The target was a hemerythrin family protein from Desulfuromonadia, possibly a single domain of it. Its site was a mostly helical surface with a few adjoining loop residues, and the binder was a three-helix miniprotein of 92 residues. Binding was never measured; all structures and outcomes here were computed.

Target sequence: MVVWKDEYLIGVEQVDRQHRELFARFHRLMDALTGGTARHELLETIAFLESYAENHFREEESLQQECHYPDAGFHRMAHETFRRQLGDITASLAEQGVTNLLVIETGRTLFQWLVDHVCGMDREFASYLQQRVK

Starting binder sequence: SELEQLIAFVTYLIRRLKKALRQKLAELADAVAAGDREKAAETQEKIDAIRSMLSDAYALRAFLRRALRAERRGGGGAFTPESLRERRRAHR

In the starting design, binder helix 1 lay across target M30, L33, T34, I104 and R108, helix 2 reached from target G36 to N100, and helix 3 formed salt bridges to target D88 and E105. Each mutant was made from, and compared with, the best design so far, called the baseline.

The first mutant changed A to G at position 20, in helix 1, and predicted affinity rose. The alanine had rested against target T34, which the glycine only grazed. Binder L17 shifted from target T34 to L33, while binder K24 and K46 reached target G35 and G36, respectively. Losing the methyl group may have let the binder settle closer to this stretch. This mutant became the baseline.

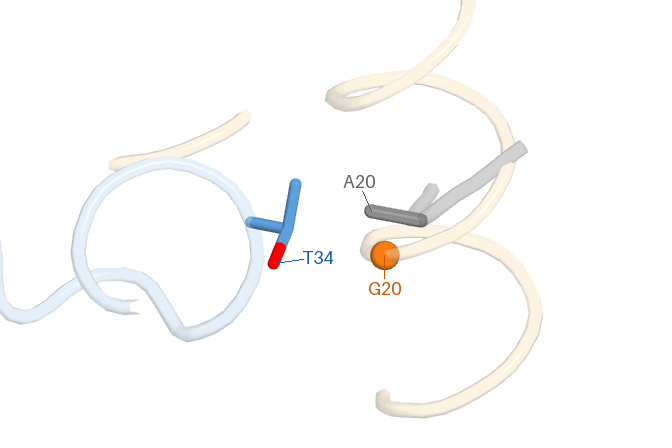
A to G at position 20 beside target T34, with the old side chain in gray, the new in orange and target residues in blue. Throughout, dashed lines are the polar contacts of just the one model drawn; some don't hold up in repeat predictions, and the text doesn't count them.

Combining D to R at position 48 with S to E at position 52, both in helix 2, made predicted affinity fall. Position 48 had no stable target contact with either residue. Binder S52 had been hydrogen-bonded to target N100, whereas the longer glutamate scarcely met it. Lost hydrogen bonding was the likelier cause, although the changes were not tested separately.

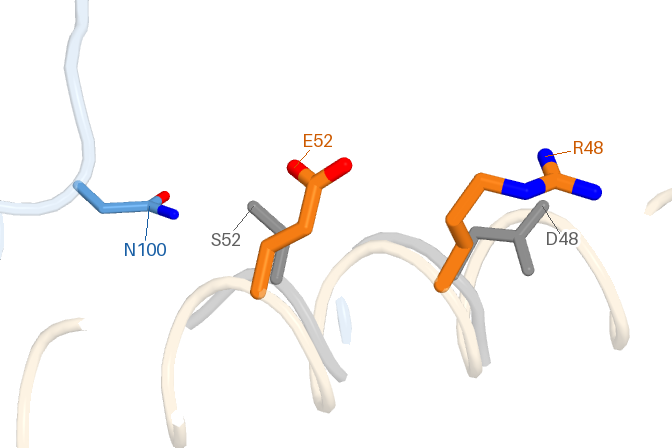
S to E at position 52 and D to R at position 48, with target N100.

With Y to W at position 12, in helix 1, predicted affinity held about level. Both rings lay against target M1 and M30, so the larger indole apparently added little, and binder R16 lost its contact with target T34. The tyrosine stayed.

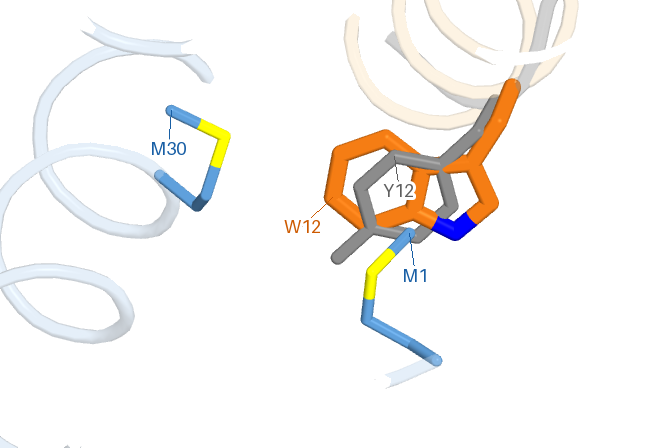
Y to W at position 12, with target M1 and M30.

Predicted affinity fell for M to F at position 53, in helix 2. The methionine had fitted among target L33, N100, V103 and I104, and phenylalanine no longer reached I104. Binder L13 also moved from target L33 to M30, and binder R16 gained a hydrogen bond to the M30 backbone. A rigid ring probably followed this largely nonpolar surface less well than a flexible chain.

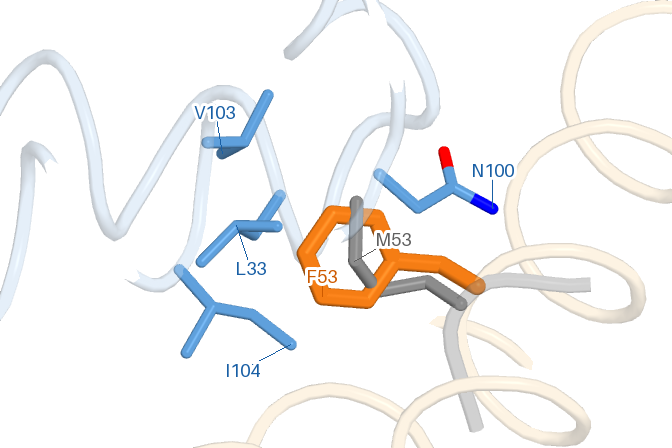
M to F at position 53 among target L33, N100, V103 and I104.

The next mutant paired I to V at position 50, in helix 2, with R to M at position 88, in helix 3, and predicted affinity hardly moved. The isoleucine had covered target G35 and G36, while the shorter valine only skimmed target L33 through G36. The methionine met target L101, where arginine had made no lasting contact in this baseline, and binder K46 left target G36. Small gains and losses may have cancelled, and neither change was kept.

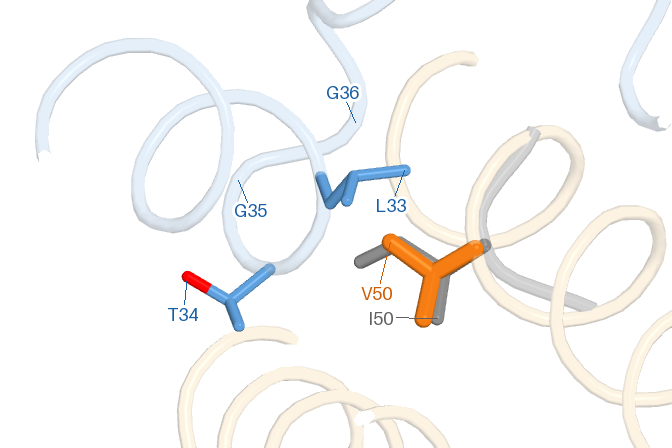
I to V at position 50 beside target L33, T34, G35 and G36.

Changing R to S at position 88 left predicted affinity about the same. Like methionine, serine touched target L101, and binder K46 again lost target G36. The size and charge of this side chain seemed to matter little in this baseline, which retained arginine.

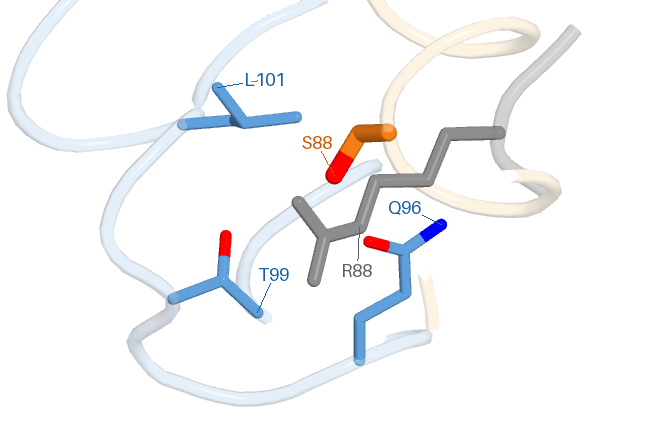
R to S at position 88, with target Q96, T99 and L101.

When E to Y at position 2, in helix 1, accompanied M to W at position 53, predicted affinity fell sharply. Binder E2 had made no consistent contact, whereas M53 had sat among target L33, N100, V103 and I104. The mutant could not be placed reliably on the target, so its contacts were unknown. Given the phenylalanine result, the bulky tryptophan was the stronger suspect, but the tyrosine could not be excluded.

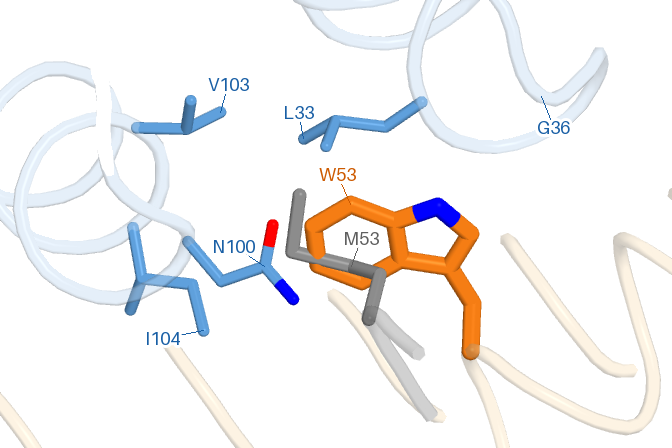
M to W at position 53, with target L33, G36, N100, V103 and I104.

A change of Q to S at position 5, in helix 1, had little effect on predicted affinity. Serine formed a hydrogen bond to target Q112, which glutamine had only brushed in the baseline. Binder L60 gained target L101 and binder R85 paired with target D88, while binder K46 lost target G36. The new polar contacts may have done little more than replace bonds to water, and the glutamine remained.

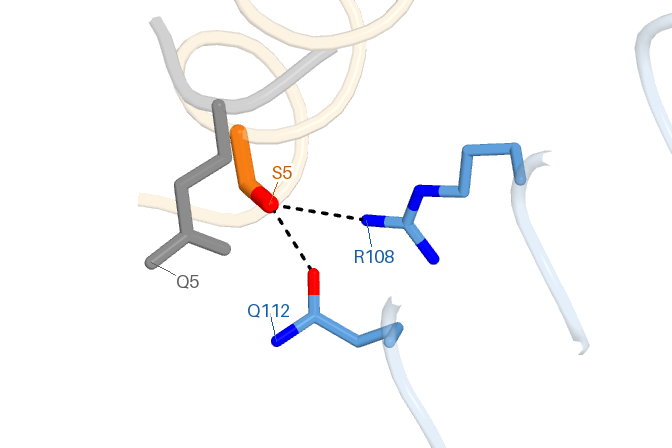
Q to S at position 5 near target R108 and Q112.

For R to K at position 85, in helix 3, predicted affinity was essentially unchanged. The arginine had lacked a stable partner in the baseline. Lysine formed salt bridges with target D88 and E105 but also approached the positively charged target R108, so repulsion may have offset the attraction. It was not carried forward.

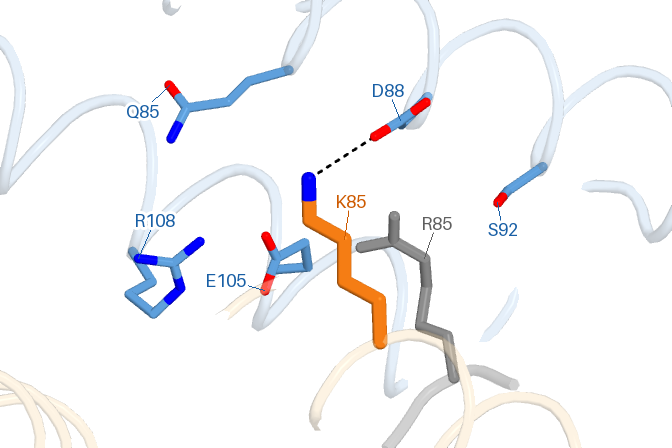
R to K at binder position 85, with target Q85, D88, S92, E105 and R108.

The mutant with I to M at position 50 showed a large fall in predicted affinity. Methionine lay against target T34 and G36 instead of G35 and G36, and binder R16 lost target T34. Since valine had been tolerated, albeit beside another change, this spot close to the target backbone may have needed a compact, branched side chain. The modest contact shifts did not explain the size of the fall.

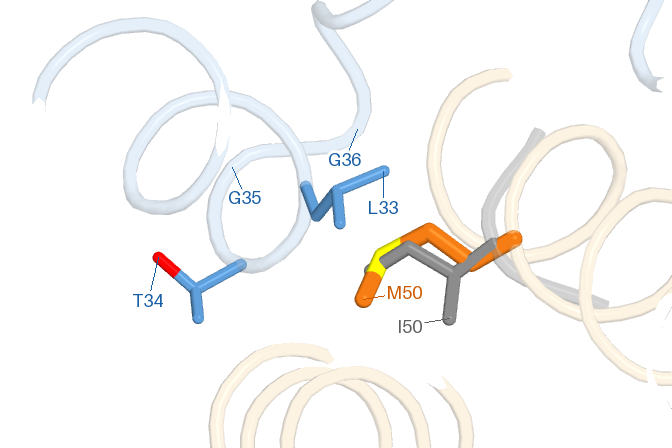
I to M at position 50 beside target L33, T34, G35 and G36.

After a change of L to F at position 17, in helix 1, predicted affinity fell. Both residues contacted target L33, but with phenylalanine present, binder M53 no longer did. The ring may have disturbed the packing around L33. A new hydrogen bond from binder R16 to the target M30 backbone and a salt bridge from binder R85 to target D88 evidently did not compensate.

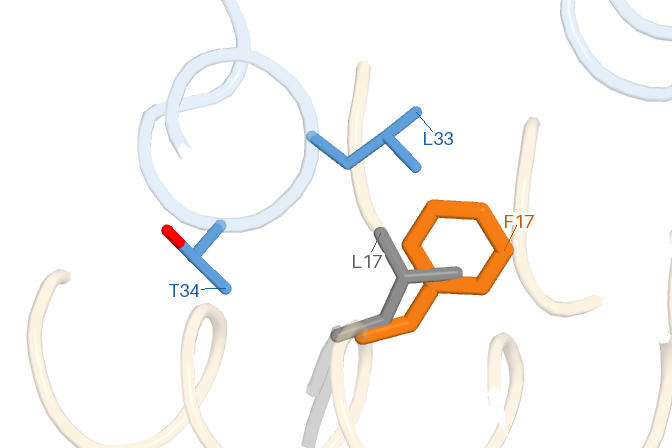
L to F at position 17, with target L33 and T34.

Predicted affinity fell steeply with L to N at position 13, also in helix 1. The leucine had spanned target L33 and I104, and no dependable binding arrangement emerged for the mutant. Asparagine is similar in size but polar, so the change probably removed a central hydrophobic contact and left an amide that was costly to bury.

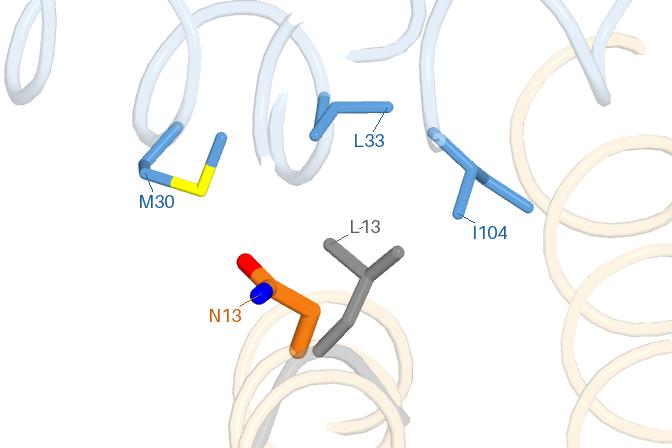
L to N at position 13, with the mutant laid onto the earlier design's pose beside target M30, L33 and I104.

Together, E to R at position 82, in helix 3, and R to L at position 92, in the terminal loop, made no appreciable difference to predicted affinity. Neither position engaged the target persistently before or after, consistent with that result. The baseline was retained.

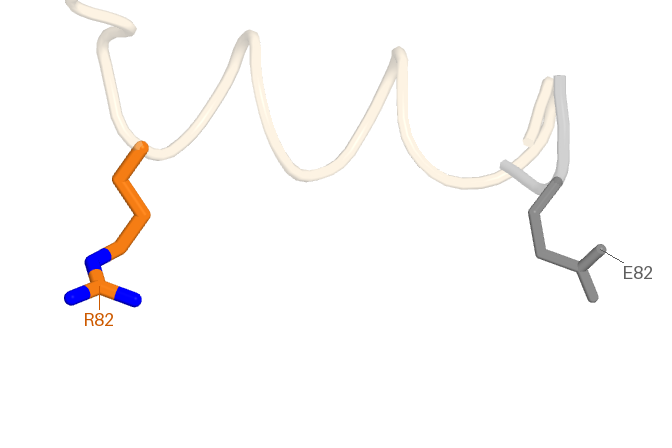
E to R at position 82, with the old binder laid onto the new pose and no target residue near enough to draw.

With L to M at position 6, in helix 1, and R to F at position 87, in helix 3, predicted affinity rose. Methionine leaned on target R108 as leucine had. Phenylalanine reached target L101, whereas the arginine had had no regular partner. Binder L60 also gained target L101, binder R88 formed a salt bridge with target E105, and binder R92 met target Q96. Better burial of L101 was a plausible reason, though neither change was made alone. Both entered the new baseline.

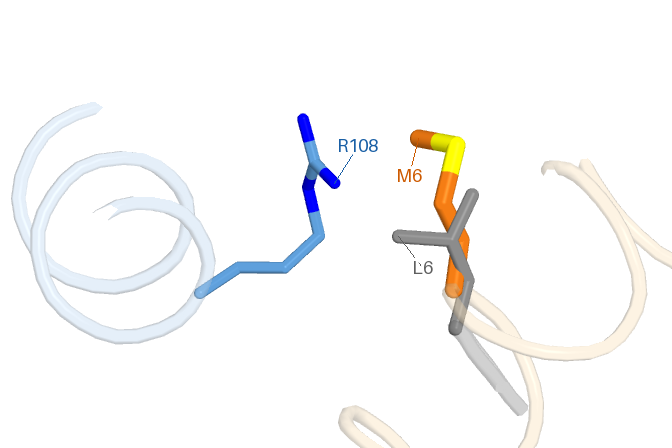
L to M at position 6 beside target R108.

On this baseline, M to F at position 53 was tried again, and predicted affinity fell. The ring kept target L33, N100 and V103 and added A38 and R39, but once more lost I104, while binder K46 lost target T37. Fitting against I104 appeared to matter more than touching additional residues.

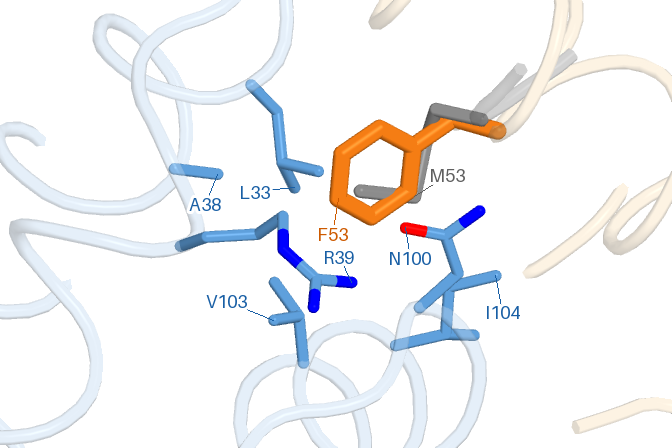
M to F at position 53, with target L33, A38, R39, N100, V103 and I104.

Predicted affinity stayed roughly constant with M to E at position 6. Glutamate preserved methionine's packing against target R108 and added a salt bridge to it, perhaps offset by the cost of drawing the charges out of water. The methionine was kept, although this tolerance hinted that the preceding rise owed more to binder F87.

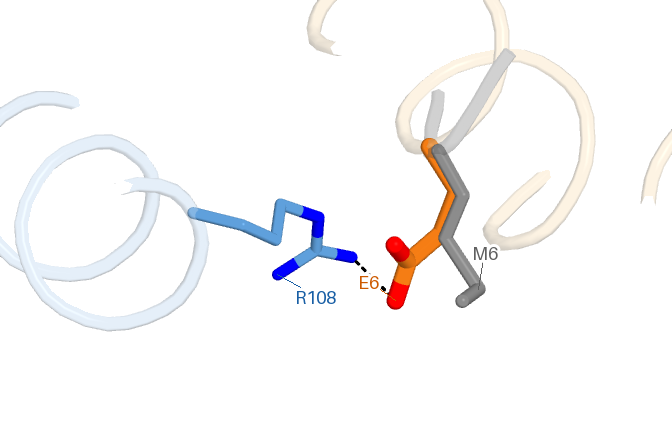
M to E at position 6 beside target R108.

The best design overall carried A to G at position 20, L to M at position 6 and R to F at position 87. Its predicted affinity was far above that of the start, and its interface was modelled with moderate confidence.

Final binder sequence: SELEQMIAFVTYLIRRLKKGLRQKLAELADAVAAGDREKAAETQEKIDAIRSMLSDAYALRAFLRRALRAERRGGGGAFTPESLREFRRAHR

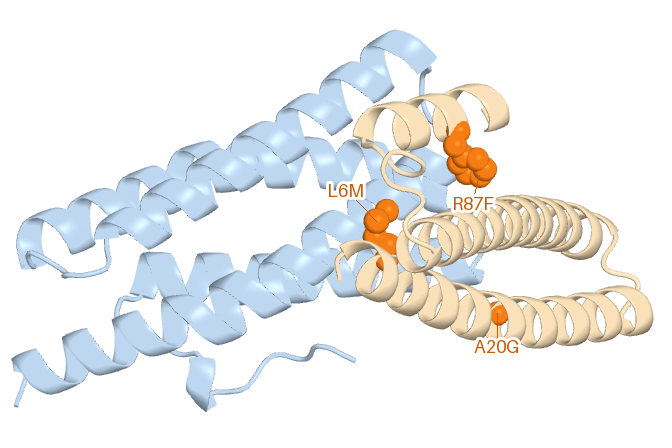
The whole final complex, with the target in pale blue, the binder in pale orange and side chains that differ from the start as orange spheres.

For this target, the predictions favored a nonaromatic, hydrophobic core: binder L13 and M53 against target L33 and I104, with binder L17 also on L33. Along target T34 to G36, they favored glycine at binder position 20 and a compact, branched residue at 50. They also appeared to favor a small hydrogen-bonding residue at 52 for target N100 and a hydrophobic ring at 87 for target L101, though both inferences came from paired changes. Binder F9 on target M30 and F111, binder R16 paired with target D31, and binder D56 bonded to target N100 also contributed contacts but were never varied. Binder positions 5, 6, 12, 82, 85, 88 and 92 tolerated the changes tried, and extra hydrogen bonds or salt bridges there brought no clear predicted gain. The changes to avoid, by these predictions, were a polar residue at 13, aromatic rings at 17 or 53, methionine at 50 and probably glutamate at 52.